Designing a minibinder against the Rut operon repressor

The binder covers a largely helical surface of the Rut operon repressor from Shimia, where leucine, phenylalanine and methionine side chains lie among polar and charged ones. Structures and outcomes here all come from computation, so any statement about binding is a prediction, not a measurement.

The target sequence is: MPNKKDDILAAAMVVFREEGLKGARMERIAQEAQVSKRTLYKYFDSKEALFEAISANVVEILSDMEIPQFDQTQAVAPQLTEALRIYINQTLREDFLNGSRVILAEFMRNPEAAKRFNDAYLGVDATISRFIAQAAEAGLLNIDDIEGATSLLLALYKSSLLMPRILNNVGARGSGDIERLIEESVQVFLNRYMSKGTQVMADR

The starting binder, 74 residues long, is: MSLEEAEKRMKKQLKELLEIAKKVVEELAEENGDYSEEALQEALDSAYYFWKFFGGSDPELFEEALKEFLEENS

Modelled complex:
Amino acid sequence: MPNKKDDILAAAMVVFREEGLKGARMERIAQEAQVSKRTLYKYFDSKEALFEAISANVVEILSDMEIPQFDQTQAVAPQLTEALRIYINQTLREDFLNGSRVILAEFMRNPEAAKRFNDAYLGVDATISRFIAQAAEAGLLNIDDIEGATSLLLALYKSSLLMPRILNNVGARGSGDIERLIEESVQVFLNRYMSKGTQVMADR
Amino acid sequence: MSLEEAEKRMKKQLKELLEIAKKVVEELAEENGDYSEEALQEALDSAYYFWKFFGGSDPELFEEALKEFLEENS
Repeated sequence: MPNKKDDILAAAMVVFREEGLKGARMERIAQEAQVSKRTLYKYFDSKEALFEAISANVVEILSDMEIPQFDQTQAVAPQLTEALRIYINQTLREDFLNGSRVILAEFMRNPEAAKRFNDAYLGVDATISRFIAQAAEAGLLNIDDIEGATSLLLALYKSSLLMPRILNNVGARGSGDIERLIEESVQVFLNRYMSKGTQVMADR
Repeated sequence: MSLEEAEKRMKKQLKELLEIAKKVVEELAEENGDYSEEALQEALDSAYYFWKFFGGSDPELFEEALKEFLEENS
């Protein structure tokens, strides 16, 4: 059974990519989604409402991920690796990437939209930061700033793979490249934050 | 990989974002004749908010990359 709302959102992403939010027309979106204009308005009052729905979906994809609770009886590195892999898998979804590209295009031409988005969606990485906080509470990591540490864990992936996919529409890298990047990210993170005694035990 | 090497890669990608912001500012300036510092600052704020959500790490890294970018394009 087709989901008209999802079809409309996908169509809106195509039209917004091609014409921008300002240039986009509801009639074109209805045509792209293969629905009547009346049907389109049943789901969304305006193209601005469609843009907000796309933005909310991008945020929801990140906030709804399920990271296993930290287990202090297991090594830190494999658990960080799995947490990061789960995060990466969410950002590989086509609707996440396409929504992010629509958001980028609008932010660059509309600073007020950029500010509203930032203000509305602070804390989307809370699941990852809670995981890191648990490892620090167990004495395995030495962290003064949990939000900064969370940002560091995610930063190499975001800057090396996510941003290029969004900015330049580059093709996917192989799974080996992704796993190597995860390993590098965890290594950089642990070099910075692993407690001194734990470092000796964690070296392979 | 060292933290320094990781930060260098992150700055490279951030400079690509700043280049996009610069091109948008130039396009808007050509359309409107508005080369004001306010227009530039608004574009930089937009780049910062995007980076914070999709690429962010240390805010100091953003400021370092911005400083280097501006020096390279002065």

Two binder helices supply most of the contacts. Each step makes replacements in the current lead, initially this starting design, and is compared with it.

Changing glutamine 13, leucine 17 and glutamine 41 to methionine, and tyrosine 49 to alanine, scores below the current lead. In the first helix, Met17 keeps the target's Met163 but loses Met108 and Leu167. In the second, Ala49 only grazes the surface where tyrosine lay against the target's Ala114, Lys115 and Asn118. Lost packing may explain the drop, though no replacement is tested alone.

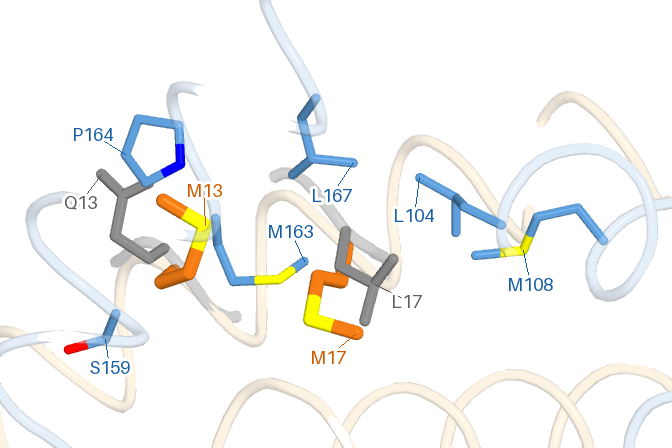
Glutamine 13 and leucine 17 to methionine near the target's Met108, Met163 and Leu167, with old side chains gray, new ones orange and target residues blue. Dashes in these pictures mark polar contacts in a single prediction; the text counts only contacts that most of the models share.

Serine 46 to glycine, in the second helix, scores above the current lead and is kept. Serine's hydrogen bond to the backbone of the target's Phe107 disappears, and glycine makes only faint contacts. However, the binder's Tyr49 gains a backbone hydrogen bond to Asn118 and its Phe50 reaches Met163. Removing the side chain may let the helix sit closer.

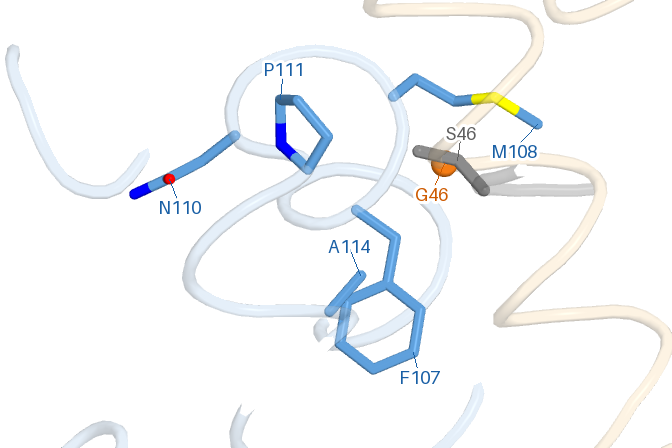
Serine 46 to glycine beside the target's Phe107, Met108 and Pro111.

With alanine 21 changed to leucine, the design scores far below the current lead. Alanine rests on the target's Met108, whereas leucine merely brushes it and Leu167. Further back along the first helix, the binder's Arg9 loses its hydrogen bond to Ser160, suggesting that the added bulk displaces the helix.

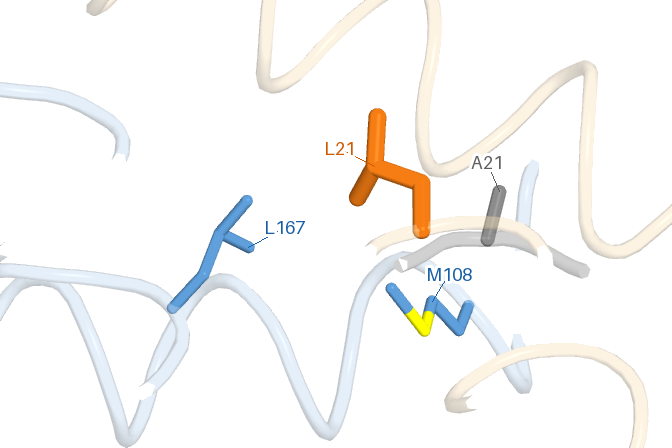
Alanine 21 to leucine near the target's Met108 and Leu167, with the old binder laid onto the new pose.

The next step combines methionine 10 to asparagine, tyrosine 49 to aspartate, lysine 52 to tyrosine and phenylalanine 54 to lysine, and scores far below the current lead. No reliable complex is predicted. The binder's Phe54 had nestled among the target's Phe96, Ile103 and Ile166, where a charge would probably be costly, but the four effects cannot be separated.

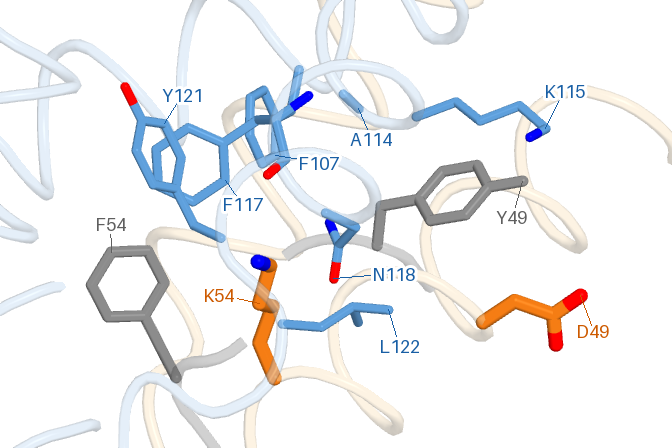
Tyrosine 49 to aspartate and phenylalanine 54 to lysine, laid onto the earlier design's pose, with the target's Phe107, Lys115 and Asn118.

Methionine 1 to phenylalanine scores about level with the current lead, which stays. Either hydrophobic side chain at this terminal loop position lies against the target's Leu156.

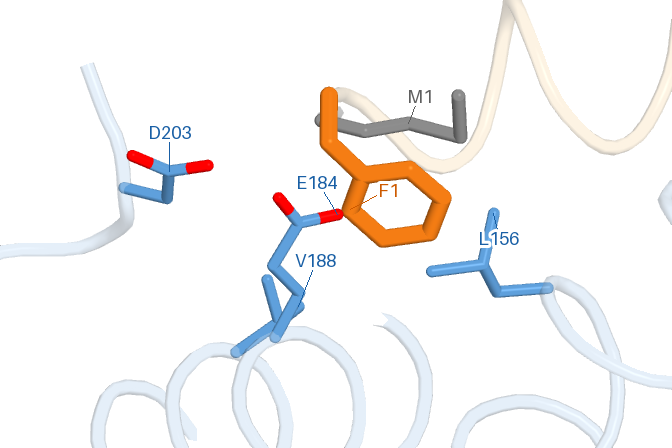
Methionine 1 to phenylalanine near the target's Leu156 and Val188.

Replacing alanine 21 with lysine scores far below the current lead. Lysine touches the target's Met108 and hydrogen bonds to its backbone, but the binder's Arg9 and Glu16 lose hydrogen bonds to Ser160 and Asn168. As with leucine, a larger side chain seems to shift the helix.

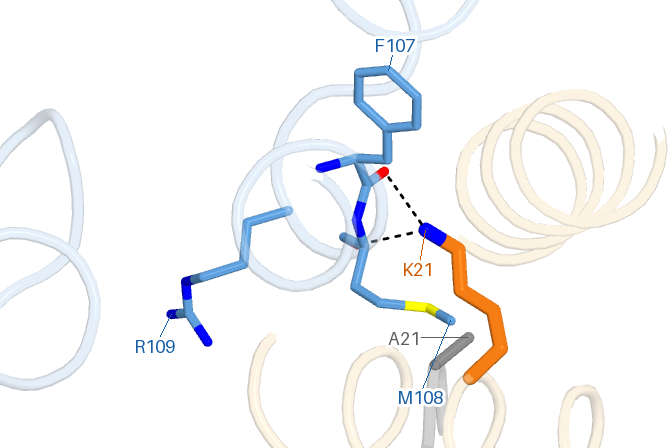
Alanine 21 to lysine beside the target's Phe107, Met108 and Arg109.

Lysine 52 to arginine scores much the same as the current lead and is not retained. Both positively charged side chains only skim the target's Asn118 from the second helix.

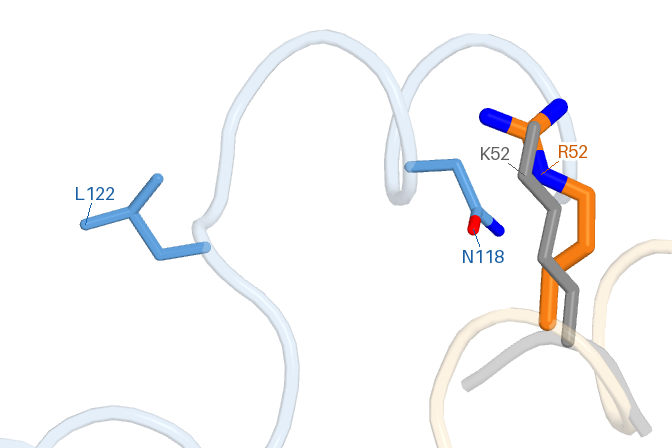
Lysine 52 to arginine near the target's Asn118 and Leu122.

Glutamate 42 to phenylalanine, also in the second helix, scores below the current lead. Old and new side chains both rest on the target's Pro111, so the contacts leave the decline unexplained.

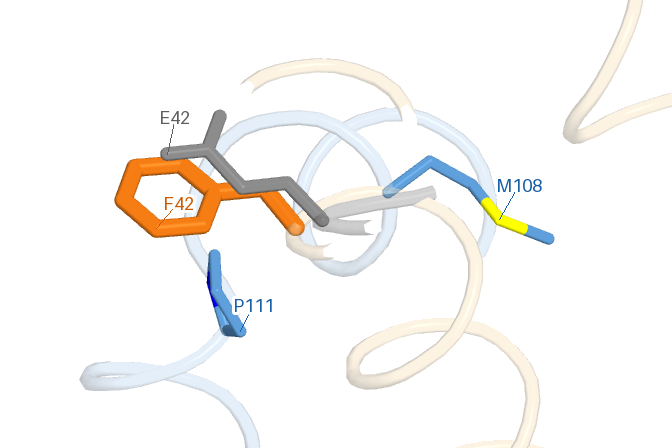
Glutamate 42 to phenylalanine near the target's Met108 and Pro111.

When alanine 21 becomes isoleucine, the design scores below the current lead. Contact with the target's Met108 survives, but the binder's Arg9 again loses Ser160, and its Gln13 leaves Met163 and Pro164. Three larger residues of differing chemistry have now fallen short of alanine, which points to limited room.

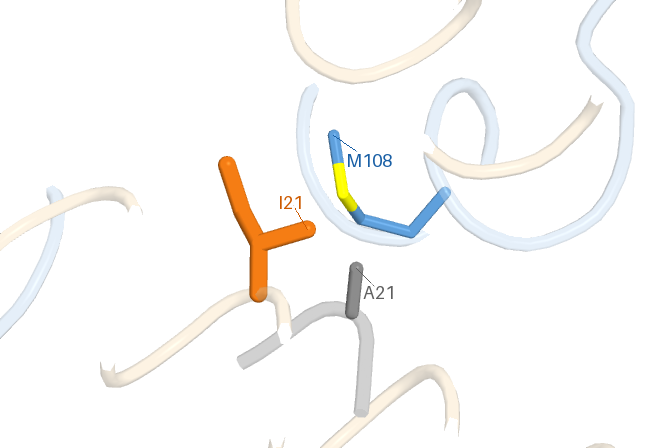
Alanine 21 to isoleucine beside the target's Met108.

Glycine 46 to isoleucine scores far below the current lead. Isoleucine presses on the target's Phe107 and Met108, while the binder's Met10 and Gln13 lose contacts around Ser159 and Pro164. Glycine outperforms both serine and isoleucine, so a side chain here probably acts as a wedge.

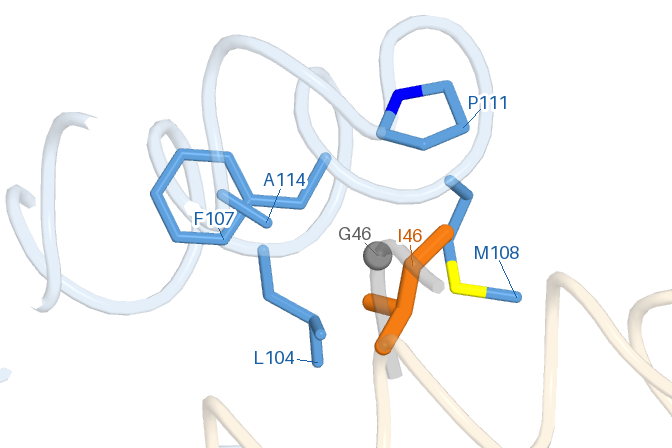
Glycine 46 to isoleucine beside the target's Phe107, Met108 and Ala114.

Together, methionine 1 to aspartate, leucine 3 to lysine, phenylalanine 50 to arginine and phenylalanine 53 to tyrosine score far below the current lead. The prediction yields no dependable placement. Three hydrophobic contact residues become charged, including Phe50, which had lain against the target's Leu104, Phe107 and Ile166. That mismatch is a plausible cause, though no single replacement can be blamed.

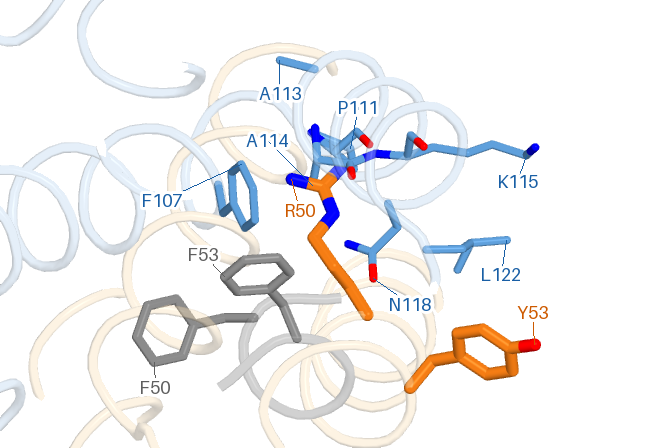
Phenylalanine 50 to arginine and phenylalanine 53 to tyrosine, laid onto the earlier design's pose, with the target's Phe107, Ala114 and Asn118.

Isoleucine 20 to methionine with leucine 28 to isoleucine, both in the first helix, scores above the current lead, and the pair is carried forward. Met20 keeps the target's Met108 and adds Leu104, as a longer, flexible hydrophobic chain can. Ile28 lightly touches Arg109, where leucine had no lasting contact. The wider packing may account for the pair's gain.

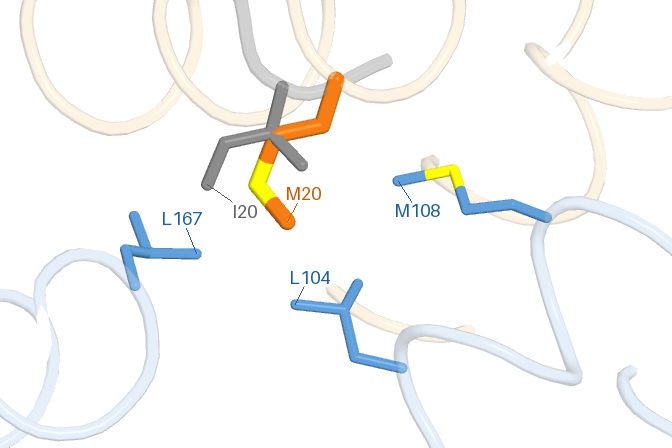
Isoleucine 20 to methionine among the target's Leu104, Met108 and Leu167.

A step joining glutamate 16 to aspartate, leucine 17 to histidine, glutamate 42 to phenylalanine and phenylalanine 53 to tyrosine scores far below the current lead. The shorter Asp16 loses the hydrogen bond to the target's Asn168, and His17 trades Leu104 and Met108 for Met163 and Leu167. Phe42 stays on Pro111. Tyr53 contacts only Asn118, leaving the pocket by Leu62, Phe117 and Val124 that phenylalanine occupied. Several losses could contribute.

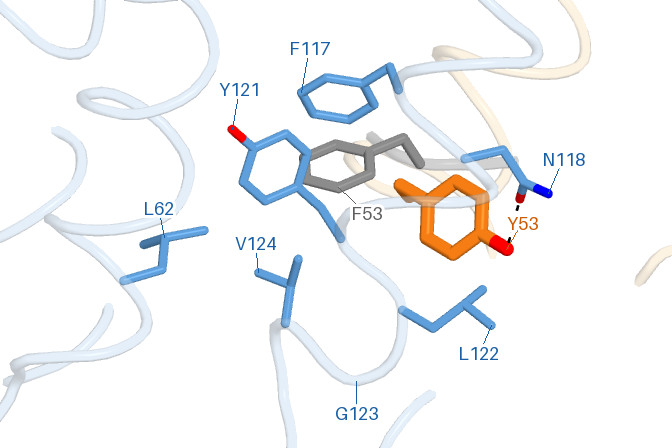
Phenylalanine 53 to tyrosine near the target's Leu62, Phe117, Asn118 and Val124.

Changing glutamine 13 to asparagine, glutamate 16 to valine, alanine 43 to valine and tryptophan 51 to leucine scores above the current lead, and all four are adopted. Asn13 preserves a hydrogen bond to the backbone of the target's Ser159. Val16 exchanges the bond to Asn168 for packing on Leu167, Val43 meets Met108 more fully than alanine did, and Leu51 largely withdraws from Met163. Small hydrophobic side chains plausibly suit these nonpolar partners, but the credit belongs to the set.

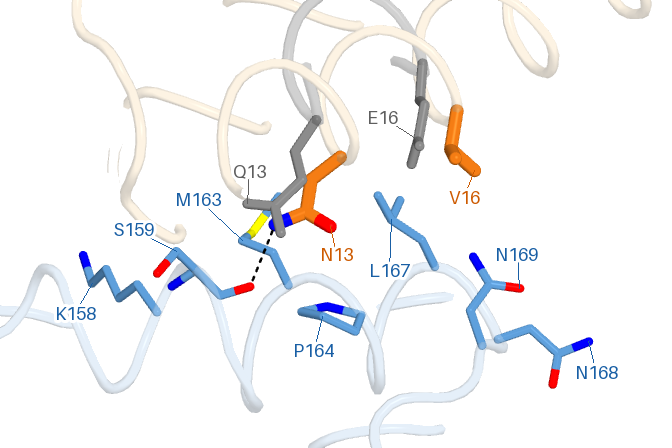
Glutamine 13 to asparagine and glutamate 16 to valine near the target's Ser159, Pro164 and Leu167.

Asparagine 32 to glutamate scores roughly even with the current lead, which is unchanged. This first-helix position goes from no stable contact to a salt bridge with the target's Lys22. Such pairs may add little when water competes for both charges.

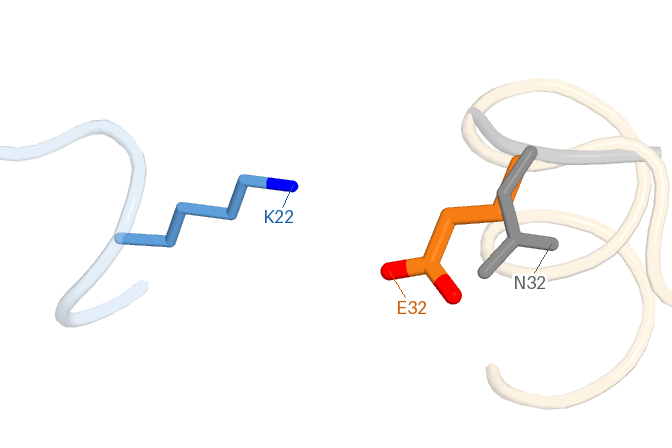
Asparagine 32 to glutamate beside the target's Lys22.

Glycine 56 to valine, in the loop after the second helix, scores above the current lead and takes its place. Glycine hardly reached the target's Lys158, while valine packs against both Lys158 and Met163. The binder's Phe54 also gains Leu162, though it loses Val58 and Ile103. Valine probably fills space that glycine left open.

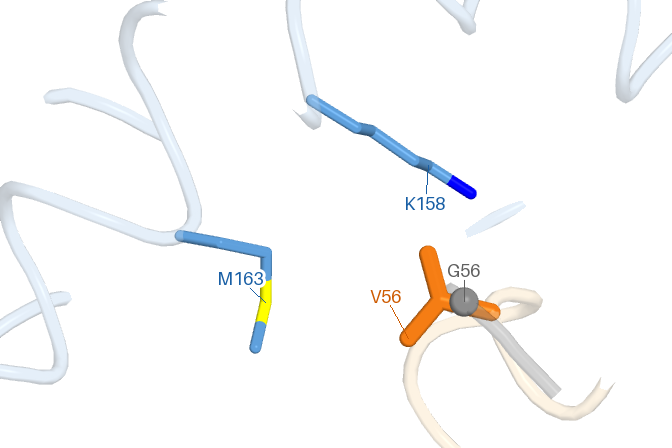
Glycine 56 to valine beside the target's Lys158 and Met163.

Asparagine 13 to glutamine with phenylalanine 53 to tyrosine scores on a par with the current lead and is set aside. Gln13 lacks the hydrogen bond to the target's Ser159. This time Tyr53 stays in the pocket and adds hydrogen bonds to Asn118 and the Leu122 backbone. Gains and losses may cancel, but tyrosine evidently can be accommodated here.

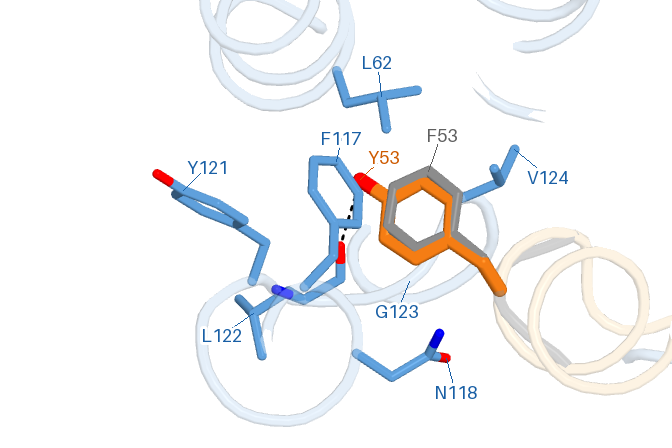
Phenylalanine 53 to tyrosine among the target's Phe117, Asn118, Leu122 and Val124.

The best design overall scores far above the start and has a confidently predicted interface. It carries Asn13, Val16, Met20, Ile28, Val43, Gly46, Leu51 and Val56.

Its sequence is: MSLEEAEKRMKKNLKVLLEMAKKVVEEIAEENGDYSEEALQEVLDGAYYFLKFFGVSDPELFEEALKEFLEENS

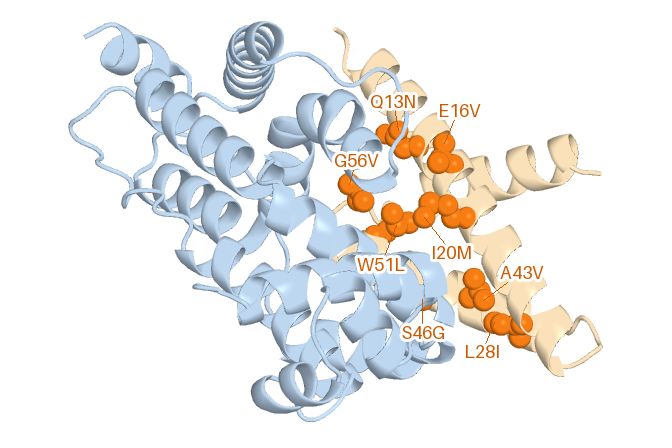
The final complex, with the target pale blue, the binder pale orange and side chains that differ from the start as orange spheres.

The predictions favor a binder with a hydrophobic core of contacts. Its Val16, Leu17, Met20, Val24 and Val43 cover the target's Leu104, Met108 and Leu167, while its Val56 meets Lys158 and Met163. Aromatic rings at binder positions 49, 50, 53 and 54 engage the target around Ala114, Phe107, Phe117 and Phe96, respectively, although the evidence for them comes from contacts and combined replacements. Polar support comes from the binder's Asn13, bonded to Ser159, and its Glu27 and Glu31, paired with Arg109 and Lys22.

The predictions also favor keeping alanine at binder position 21, glycine at 46 and glutamate rather than phenylalanine at 42. They argue against bulk at 21 and 46 and, less directly, against charges in place of the hydrophobic contact residues.